# Side-chain requirements of a nanobody interface with a CHC2-type zinc finger protein

A binding site built from short strands, loops and neighboring helices poses a mixed chemical problem. Here, exposed hydrophobic side chains lie among glycines, hydroxyl groups and charges, and a binder must cover the former while compensating any polar group that it removes from water. The target is a CHC2-type zinc finger domain-containing protein from Gemmatimonadota, possibly represented by a single domain, and the binder is a 121-residue nanobody. All structures and outcomes described here are computed, not measured.

Target sequence: MIPDDVVDQVAHAADIVAIIGEHVRLKKTGSVYRGPCPFHQGTNANFSVVPGGGYTCFVCGEKGSVFTFVQKRLGLTFVEAVKYVGEKSGIEVVEVQRKREGPDPREPL

Starting nanobody: QVQLQESGGGLEQPGGSLRLSCATSGVTSGIWRIGWYRQAPGKQRELVATFLGEDVIYYADFVEGRFTISRDNAKNTVYLQMNGLRPEDTAVYYCHADRISPVRLINEEYWGQGTQVTVSS

A model of the two together, with the target as the first chain:
Amino acid sequence: MIPDDVVDQVAHAADIVAIIGEHVRLKKTGSVYRGPCPFHQGTNANFSVVPGGGYTCFVCGEKGSVFTFVQKRLGLTFVEAVKYVGEKSGIEVVEVQRKREGPDPREPL
Amino acid sequence: QVQLQESGGGLEQPGGSLRLSCATSGVTSGIWRIGWYRQAPGKQRELVATFLGEDVIYYADFVEGRFTISRDNAKNTVYLQMNGLRPEDTAVYYCHADRISPVRLINEEYWGQGTQVTVSS
């Protein structure tokens, strides 16, 4: 698993507009960016990306974080998504597999 | 604690007007999607109009220029002005607020109790 503070660090460092913009043609509209929704394949600019936030589609109701987007769009697990976004954001993601590294000499499992 | 309280629904004639109000409390800092949904009997709840952040507004196609969303930030109130009412606008109208967060660990989506709008046929 990835510690919650690392997930938060990656989420706040990520440029969600740049990352989603690799997959969706976005145009700035006021304080957000809009483009065609990649999930229901509409042609109207009803998909919105909020800098420092998440995304939402007014038509199909899809919404989420930058992690949600790359999980669904690229077929990644959550751990893979955090690592993917971390790499694009210049953050090394350290995964904690369990509380103890290696076999525990005290426990039967 | 976010709370949403609707008012202003009622019975109207075709072509008439109503103004819905949503008093908000507990809407904290951050980016919010806040606006109006409706649900007619036997139908799915559908988006009518919403703000996204400070300056982006969306209207569903069926609104056809007849409704206007607005707000008064000093009063923490969001409005839906409904003109040119039709019988198919008959529904329960809900105020809705959803926080747009960079980390979606907890659902921050909130609904009011709804206010009935009835347009006679």

Residues are numbered sequentially along each chain, not by an antibody scheme. Every mutation is in the binder, and each variant is made from and compared with the working design, the best obtained up to that point.

## 1. Asp98Gly

Asp98, in the binder's CDR3, lies against target Lys63 and forms a salt bridge with it. Replacing it with glycine is predicted to weaken binding greatly. Gly98 makes no lasting contact, and binder Leu52 loses touch with target Thr56. Loss of the charge pair is a likely cause, although glycine may also loosen the loop. The starting design is kept.

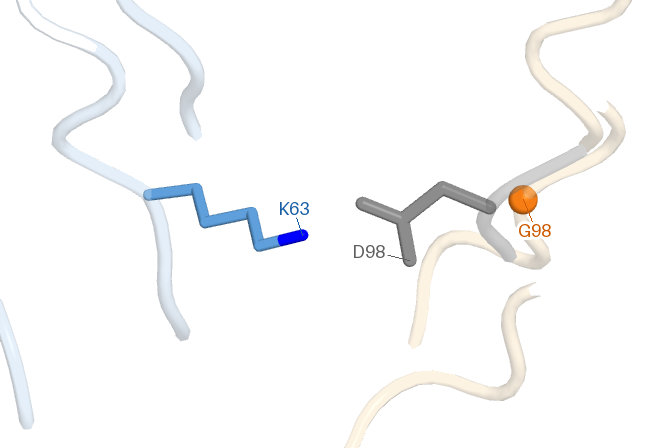
Asp98Gly beside target Lys63, with the old side chain gray, the new residue orange and the target blue. These views use one predicted model apiece and draw its polar contacts as dashes; the description keeps to bonds found in a majority of the models.

## 2. Val56Thr

Binder Val56, in CDR2, rests on Val32 in a target strand. Threonine here is favored by the calculation and enters the working design. It keeps the Val32 contact and, in this model, also reaches target Phe58. Threonine preserves valine's branched shape while adding a hydroxyl, which may suit a partly exposed position.

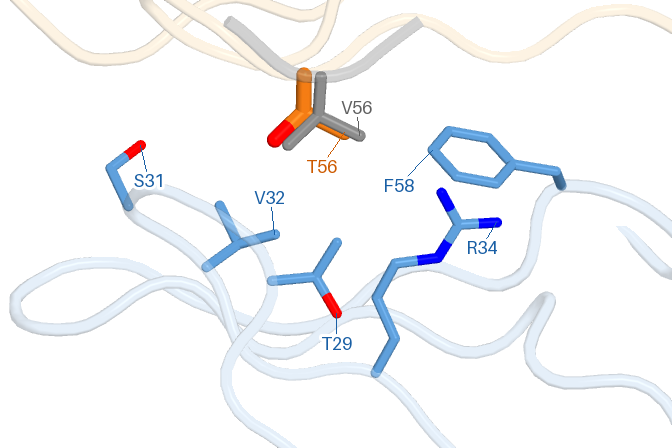
Val56Thr with target Ser31, Val32, Arg34 and Phe58.

## 3. Asp55Tyr

Asp55 of CDR2 sits against target Gly30 and Ser31, hydrogen bonding to the serine's side chain and backbone. The tyrosine variant is predicted to bind much more weakly and is discarded. Tyr55 finds no stable partner, suggesting that a bulky ring cannot replace a compact hydrogen-bond acceptor at this target loop.

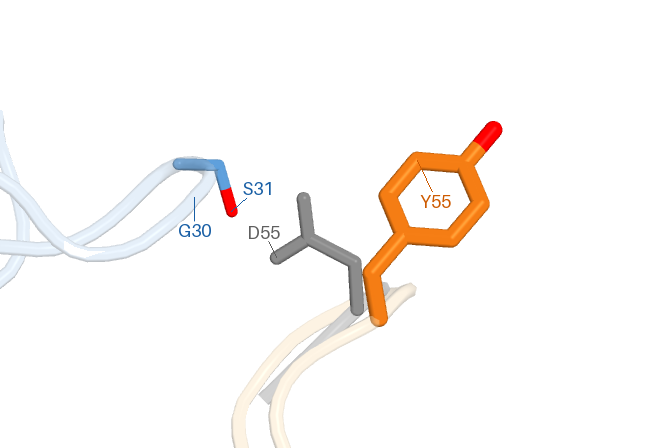
Asp55Tyr near target Gly30 and Ser31.

## 4. Tyr58Asp

In CDR2, binder Tyr58 lies against target Phe58. The calculation strongly disfavors aspartate, so tyrosine stays. Asp58 still touches the phenylalanine and gains a salt bridge with target Arg34, but binder Thr50 and Leu52 both lose contact with that ring. An exposed charge pair apparently cannot repay the disruption of a hydrophobic cluster.

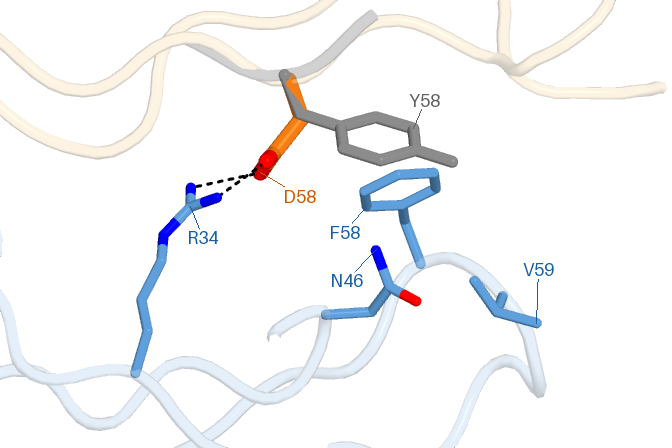
Tyr58Asp with target Arg34, Asn46, Phe58 and Val59.

## 5. Ile57Phe

Binder Ile57, also in CDR2, only grazes target Arg34. Phenylalanine is predicted to be damaging and is not adopted. The new residue's backbone hydrogen bonds to Arg34, while binder Arg33 gains contact with target Phe58 and binder Tyr58 with target Asn46. These gains leave the poorer result unexplained.

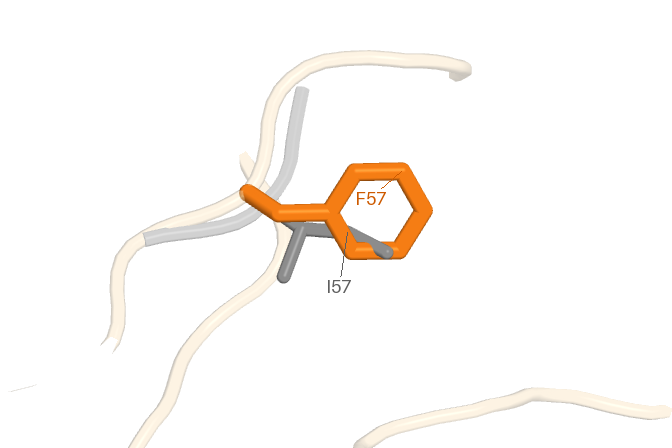
Ile57Phe, with no target residue close enough to be drawn.

## 6. Asn107Asp

Asn107, in CDR3, has no consistent contact with the target. Aspartate is predicted to be tolerated, with essentially no change, and the working design stands. Asp107 merely brushes target Lys63, which suggests that a nearby negative charge adds little without forming a salt bridge.

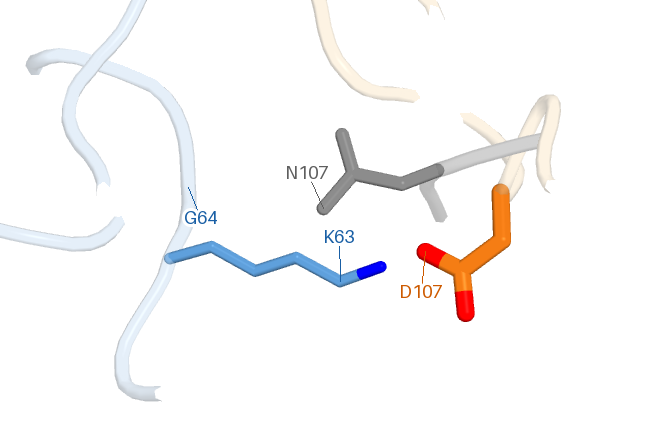
Asn107Asp near target Lys63 and Gly64.

## 7. Arg33Asn

Arg33, in CDR1, hydrogen bonds to target Thr56. Shortening it to asparagine is predicted to be very damaging, and the variant is dropped. Asn33 scarcely reaches target Thr56 and Phe58. Binder Thr56 gains hydrogen bonds to target Ser31 and binder Tyr58 meets target Arg34, but binder Asp55 loses its bond to the Ser31 backbone and binder Leu52 leaves target Val50. A short polar side chain probably fills this space poorly.

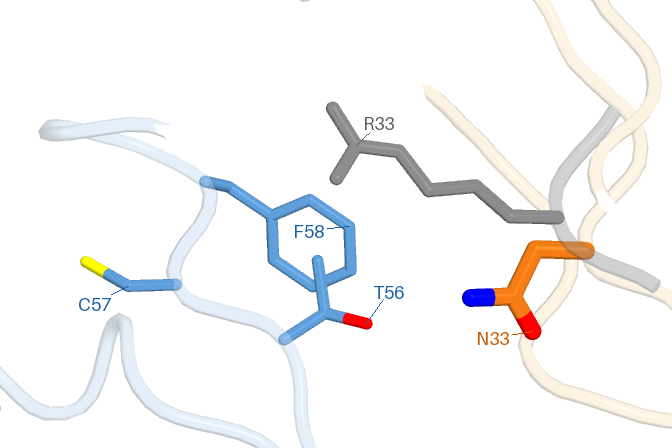
Arg33Asn with target Thr56, Cys57 and Phe58.

## 8. Asp55Ala

This mutation removes the CDR2 carboxylate that contacts target Gly30 and hydrogen bonds to Ser31. Predicted binding is much weaker, and aspartate is retained. Ala55 has no persistent contact, although binder Arg33 now touches target Phe58. Since a small and a large replacement both fare badly, the missing hydrogen bonds are a better explanation than crowding.

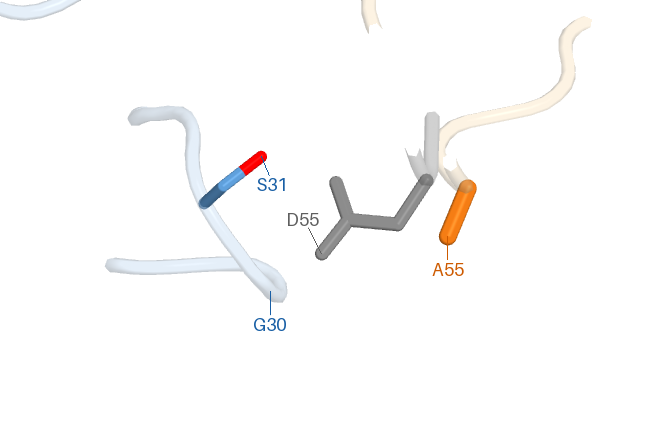
Asp55Ala near target Gly30 and Ser31.

## 9. Leu105Ala

Leu105 of CDR3 leans on target Thr68. The calculation is indifferent to alanine, leaving the working design unchanged. The Thr68 contact disappears with no evident cost, so it is probably peripheral.

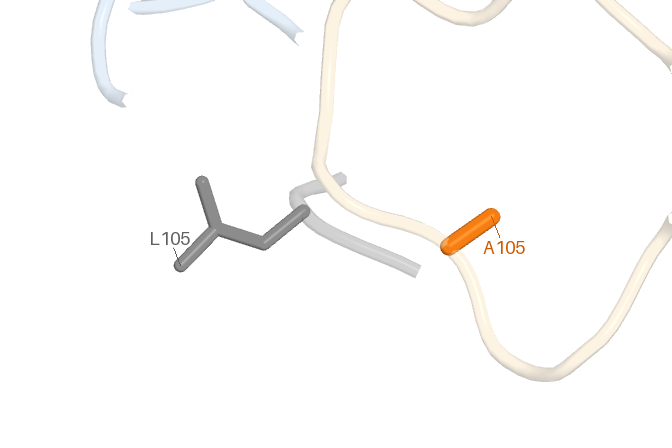
Leu105Ala, with the old binder laid onto the new pose and no target residue close enough to be drawn.

## 10. Arg33Met

Methionine replaces the CDR1 arginine that hydrogen bonds to target Thr56. This variant is predicted to bind more tightly and becomes the working design. Met33 gives up the hydrogen bond and settles against target Phe58, while binder Val103 loses contact with target Ala11. Taken with the asparagine result, this suggests that the position needs a long side chain, preferably a nonpolar one, more than a polar partner for the threonine.

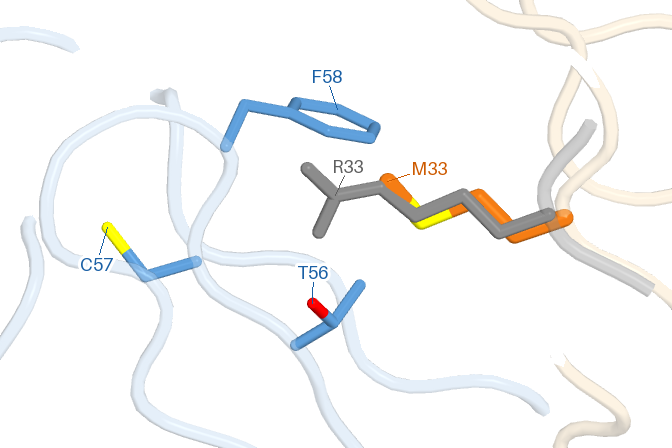
Arg33Met with target Thr56, Cys57 and Phe58.

## 11. Leu52Phe

Leu52, in CDR2, lies among target Val32, Val50 and Phe58. Phenylalanine is disfavored by the calculation, and leucine remains. The ring keeps those partners and adds target Ser48 and Thr56. In CDR3, however, binder Pro102 loses target Ala11 and His12, even as Val103 regains Ala11. The larger residue may alter how the nanobody sits, offsetting its wider local contact.

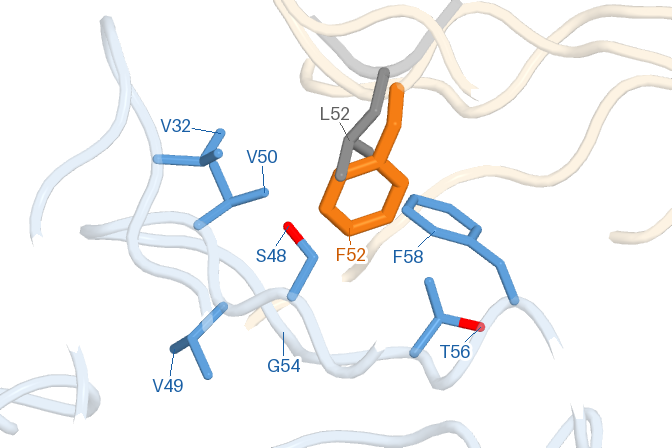
Leu52Phe among target Val32, Ser48, Val50, Thr56 and Phe58.

## 12. Tyr58Lys

Lysine takes the place of the CDR2 tyrosine that adjoins target Phe58. The variant is predicted to bind far more weakly and is set aside. Lys58 still touches the ring and hydrogen bonds to target Asn46, and binder Val103 regains target Ala11. However, binder Leu52 loses target Val50, and binder Asp55 no longer fits closely against target Gly30 and Ser31. With either charge disfavored, the tyrosine's aromatic surface seems to be what matters.

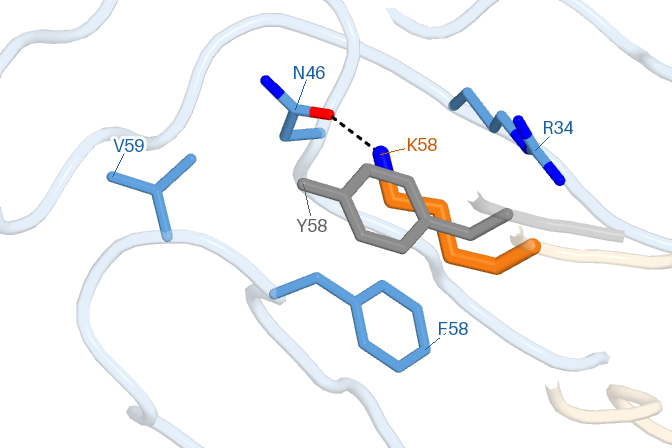
Tyr58Lys with target Arg34, Asn46, Phe58 and Val59.

## 13. Thr56Pro

In the working design, binder Thr56 contacts target Val32. Proline is predicted to be severely damaging and is not kept. Pro56 has no stable contact, binder Thr50 and Leu52 lose target Phe58, and binder Asp55 loses target Gly30. New contacts form from binder Met33 to target Thr56 and from binder Ile57 to target Arg34 and Phe58. This reshuffling suggests that proline's constrained backbone distorts CDR2.

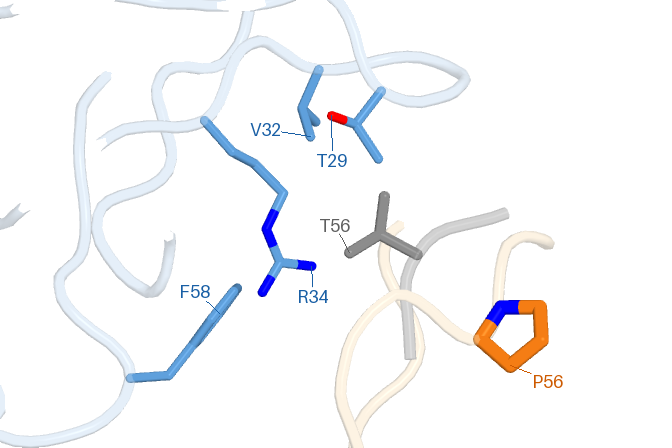
Thr56Pro with target Thr29, Val32, Arg34 and Phe58.

## 14. Thr56Gly

Glycine removes the same CDR2 side chain from its place against target Val32. Binding is predicted to be weaker, though less drastically than with proline, and threonine stays. Gly56 loses the contact without other changes at the interface, consistent with a useful contribution from the side chain itself.

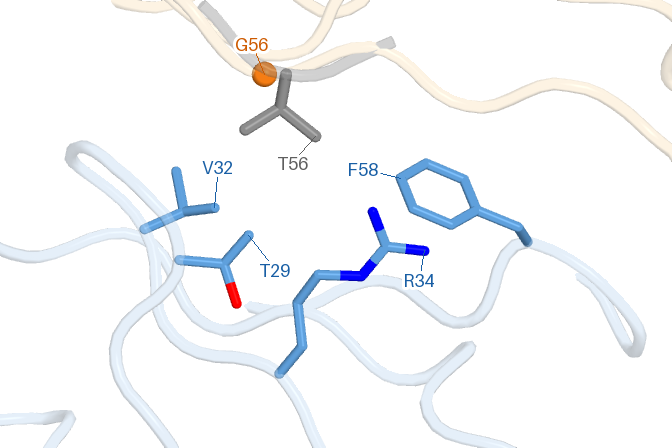
Thr56Gly with target Thr29, Val32, Arg34 and Phe58.

## 15. Leu52Phe and Asp98Asn

These mutations alter the CDR2 leucine that contacts target Val32, Val50 and Phe58, and the CDR3 aspartate paired with target Lys63. The combination is disfavored by the calculation, and neither is carried forward. Phe52 again extends to target Ser48 and Thr56, while neutral Asn98 only skims Lys63. Because Leu52Phe is already disfavored alone, the cost of losing the charge cannot be separated out.

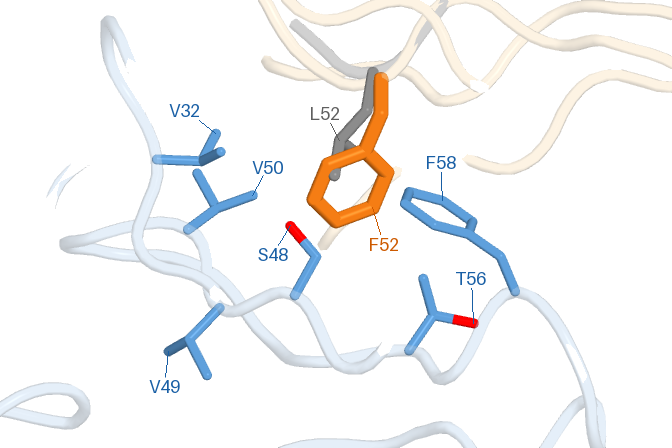
Leu52Phe in the double variant, with target Val32, Ser48, Val50, Thr56 and Phe58.

## 16. Val103Leu

Val103, in CDR3, touches Asp8 on a target helix. Leucine is predicted to be neutral, so valine is retained. Leu103 keeps that contact and also reaches target Ala11 and Phe67. The contacts do not reveal why this added hydrophobic coverage brings no gain.

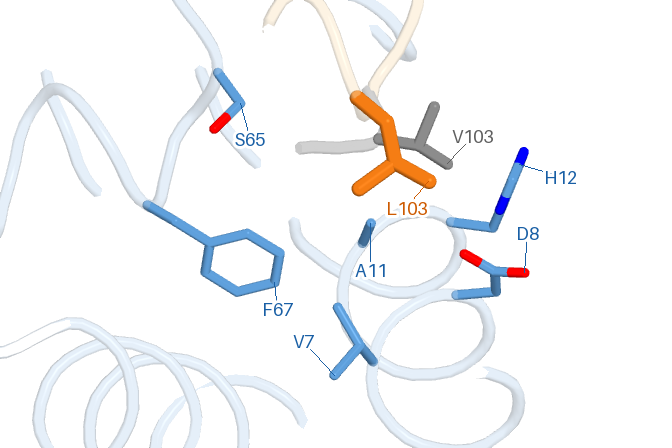
Val103Leu with target Asp8, Ala11, His12 and Phe67.

## 17. Thr56Trp

Tryptophan is substituted for the CDR2 threonine beside target Val32. The calculation heavily disfavors it, and the working design stands. Trp56 spreads across target Thr29, Val32, Arg34 and Phe58, but neighboring binder Asp55 loses its close fit to target Gly30 and Ser31. Farther away, binder Ile31 gains target Gly52, and Val103 replaces Pro102 against target Ala11. The indole probably displaces its neighbors, leaving a small branched residue as the best fit tested.

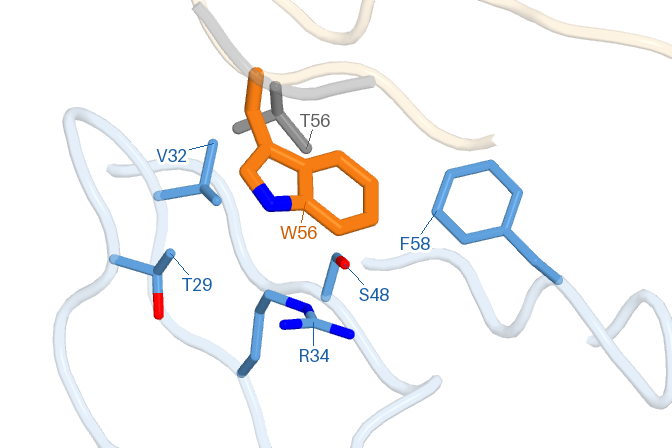
Thr56Trp with target Thr29, Val32, Arg34, Ser48 and Phe58.

## 18. Leu105Gly and Asn107Leu

Neither Leu105 nor Asn107, both in CDR3, holds a lasting target contact in the current model. Changing them together is predicted to be advantageous, and both mutations join the working design. Gly105 lightly touches target Ala11, Ser65 and Phe67, while Leu107 lies against target Lys63.

The pose also shifts. Binder Trp32 in CDR1 comes onto target Val50, Gly53 and Gly54, binder Ile31 leaves Val50, and binder Asp55 loses target Gly30 and its bond to the Ser31 backbone. Glycine may let the loop settle differently, and leucine may cover the lysine's hydrocarbon stem, but neither mutation is tested alone and the gain belongs to the pair.

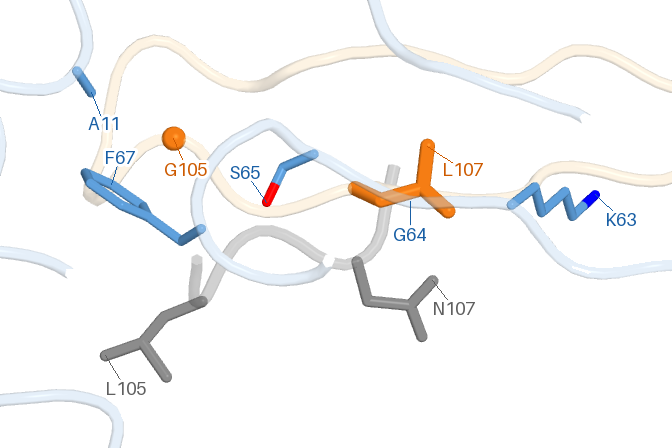
Leu105Gly and Asn107Leu with target Ala11, Lys63, Gly64, Ser65 and Phe67, the old binder laid onto the new pose.

## 19. Glu54Phe and Leu107Gln

Binder Glu54, in CDR2, has only marginal contact with target Ser31, whereas Leu107 in CDR3 rests on target Lys63. The double variant is predicted to bind much more weakly and is discarded. Phe54 finds no regular partner, and Gln107 instead touches target Gly64 and hydrogen bonds to Thr68.

The pose moves again. Binder Ile100 gains target Val50 and binder Pro102 gains target Ala11 and His12, but binder Trp32 leaves target Val50, Gly53 and Gly54. Losing this tryptophan contact plausibly contributes, although the effect cannot be assigned to either mutation.

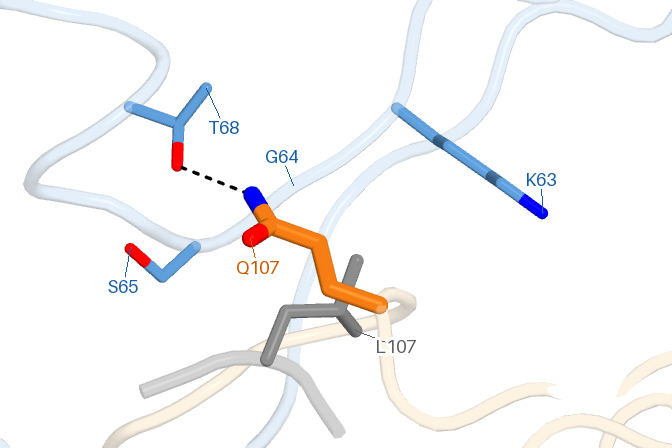
Leu107Gln in the double variant, with target Lys63, Gly64, Ser65 and Thr68.

## The resulting design and the preferences of the site

The best design is variant 18, which carries Arg33Met, Val56Thr, Leu105Gly and Asn107Leu. It is predicted to bind much more tightly than the starting nanobody, and its interface is modelled with confidence.

Final sequence: QVQLQESGGGLEQPGGSLRLSCATSGVTSGIWMIGWYRQAPGKQRELVATFLGEDTIYYADFVEGRFTISRDNAKNTVYLQMNGLRPEDTAVYYCHADRISPVRGILEEYWGQGTQVTVSS

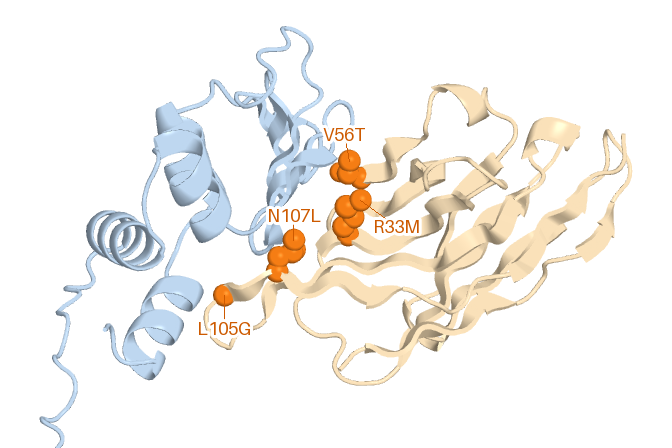
The final complex, with the target pale blue, the binder pale orange and the side chains that differ from the start shown as orange spheres.

The predictions favor a hydrophobic enclosure around target Phe58, supplied by binder Met33, Leu52 and Tyr58 together with Thr50 and framework Leu47. Of the residues tested, methionine is preferred at binder position 33, leucine at 52 and the aromatic tyrosine at 58. Beside target Val32 and Ser31, they favor small side chains. Binder Thr56 covers the valine, and both it and binder Asp55 hydrogen bond to the serine in the final model.

Target Lys63 is the other focus, forming salt bridges with binder Asp98 and Glu109, a hydrogen bond with His96 and a packing contact with Leu107. The calculation strongly prefers aspartate to glycine at binder position 98, and favors Gly105 and Leu107 as a pair. In the resulting pose, binder Trp32 covers target Val50 and the stretch from Gly53 to Thr56, and binder Ile100 meets target Gly53 and Ser65. Binder Arg104 forms a salt bridge with target Asp4, bonds through its backbone to Asp8 and lies against Val7 and Phe78. Trp32, Ile100 and Arg104 are never mutated, so their importance is inferred from the model alone.

The predictions argue against charge at binder position 58, a short polar residue at 33, loss of the aspartate at 55, proline or glycine at 56, and larger aromatic residues at 52, 56 or 57. Several of these add contacts while disturbing existing ones. What the calculation favors at this site is a side chain that fits its own position and leaves its neighbors well seated.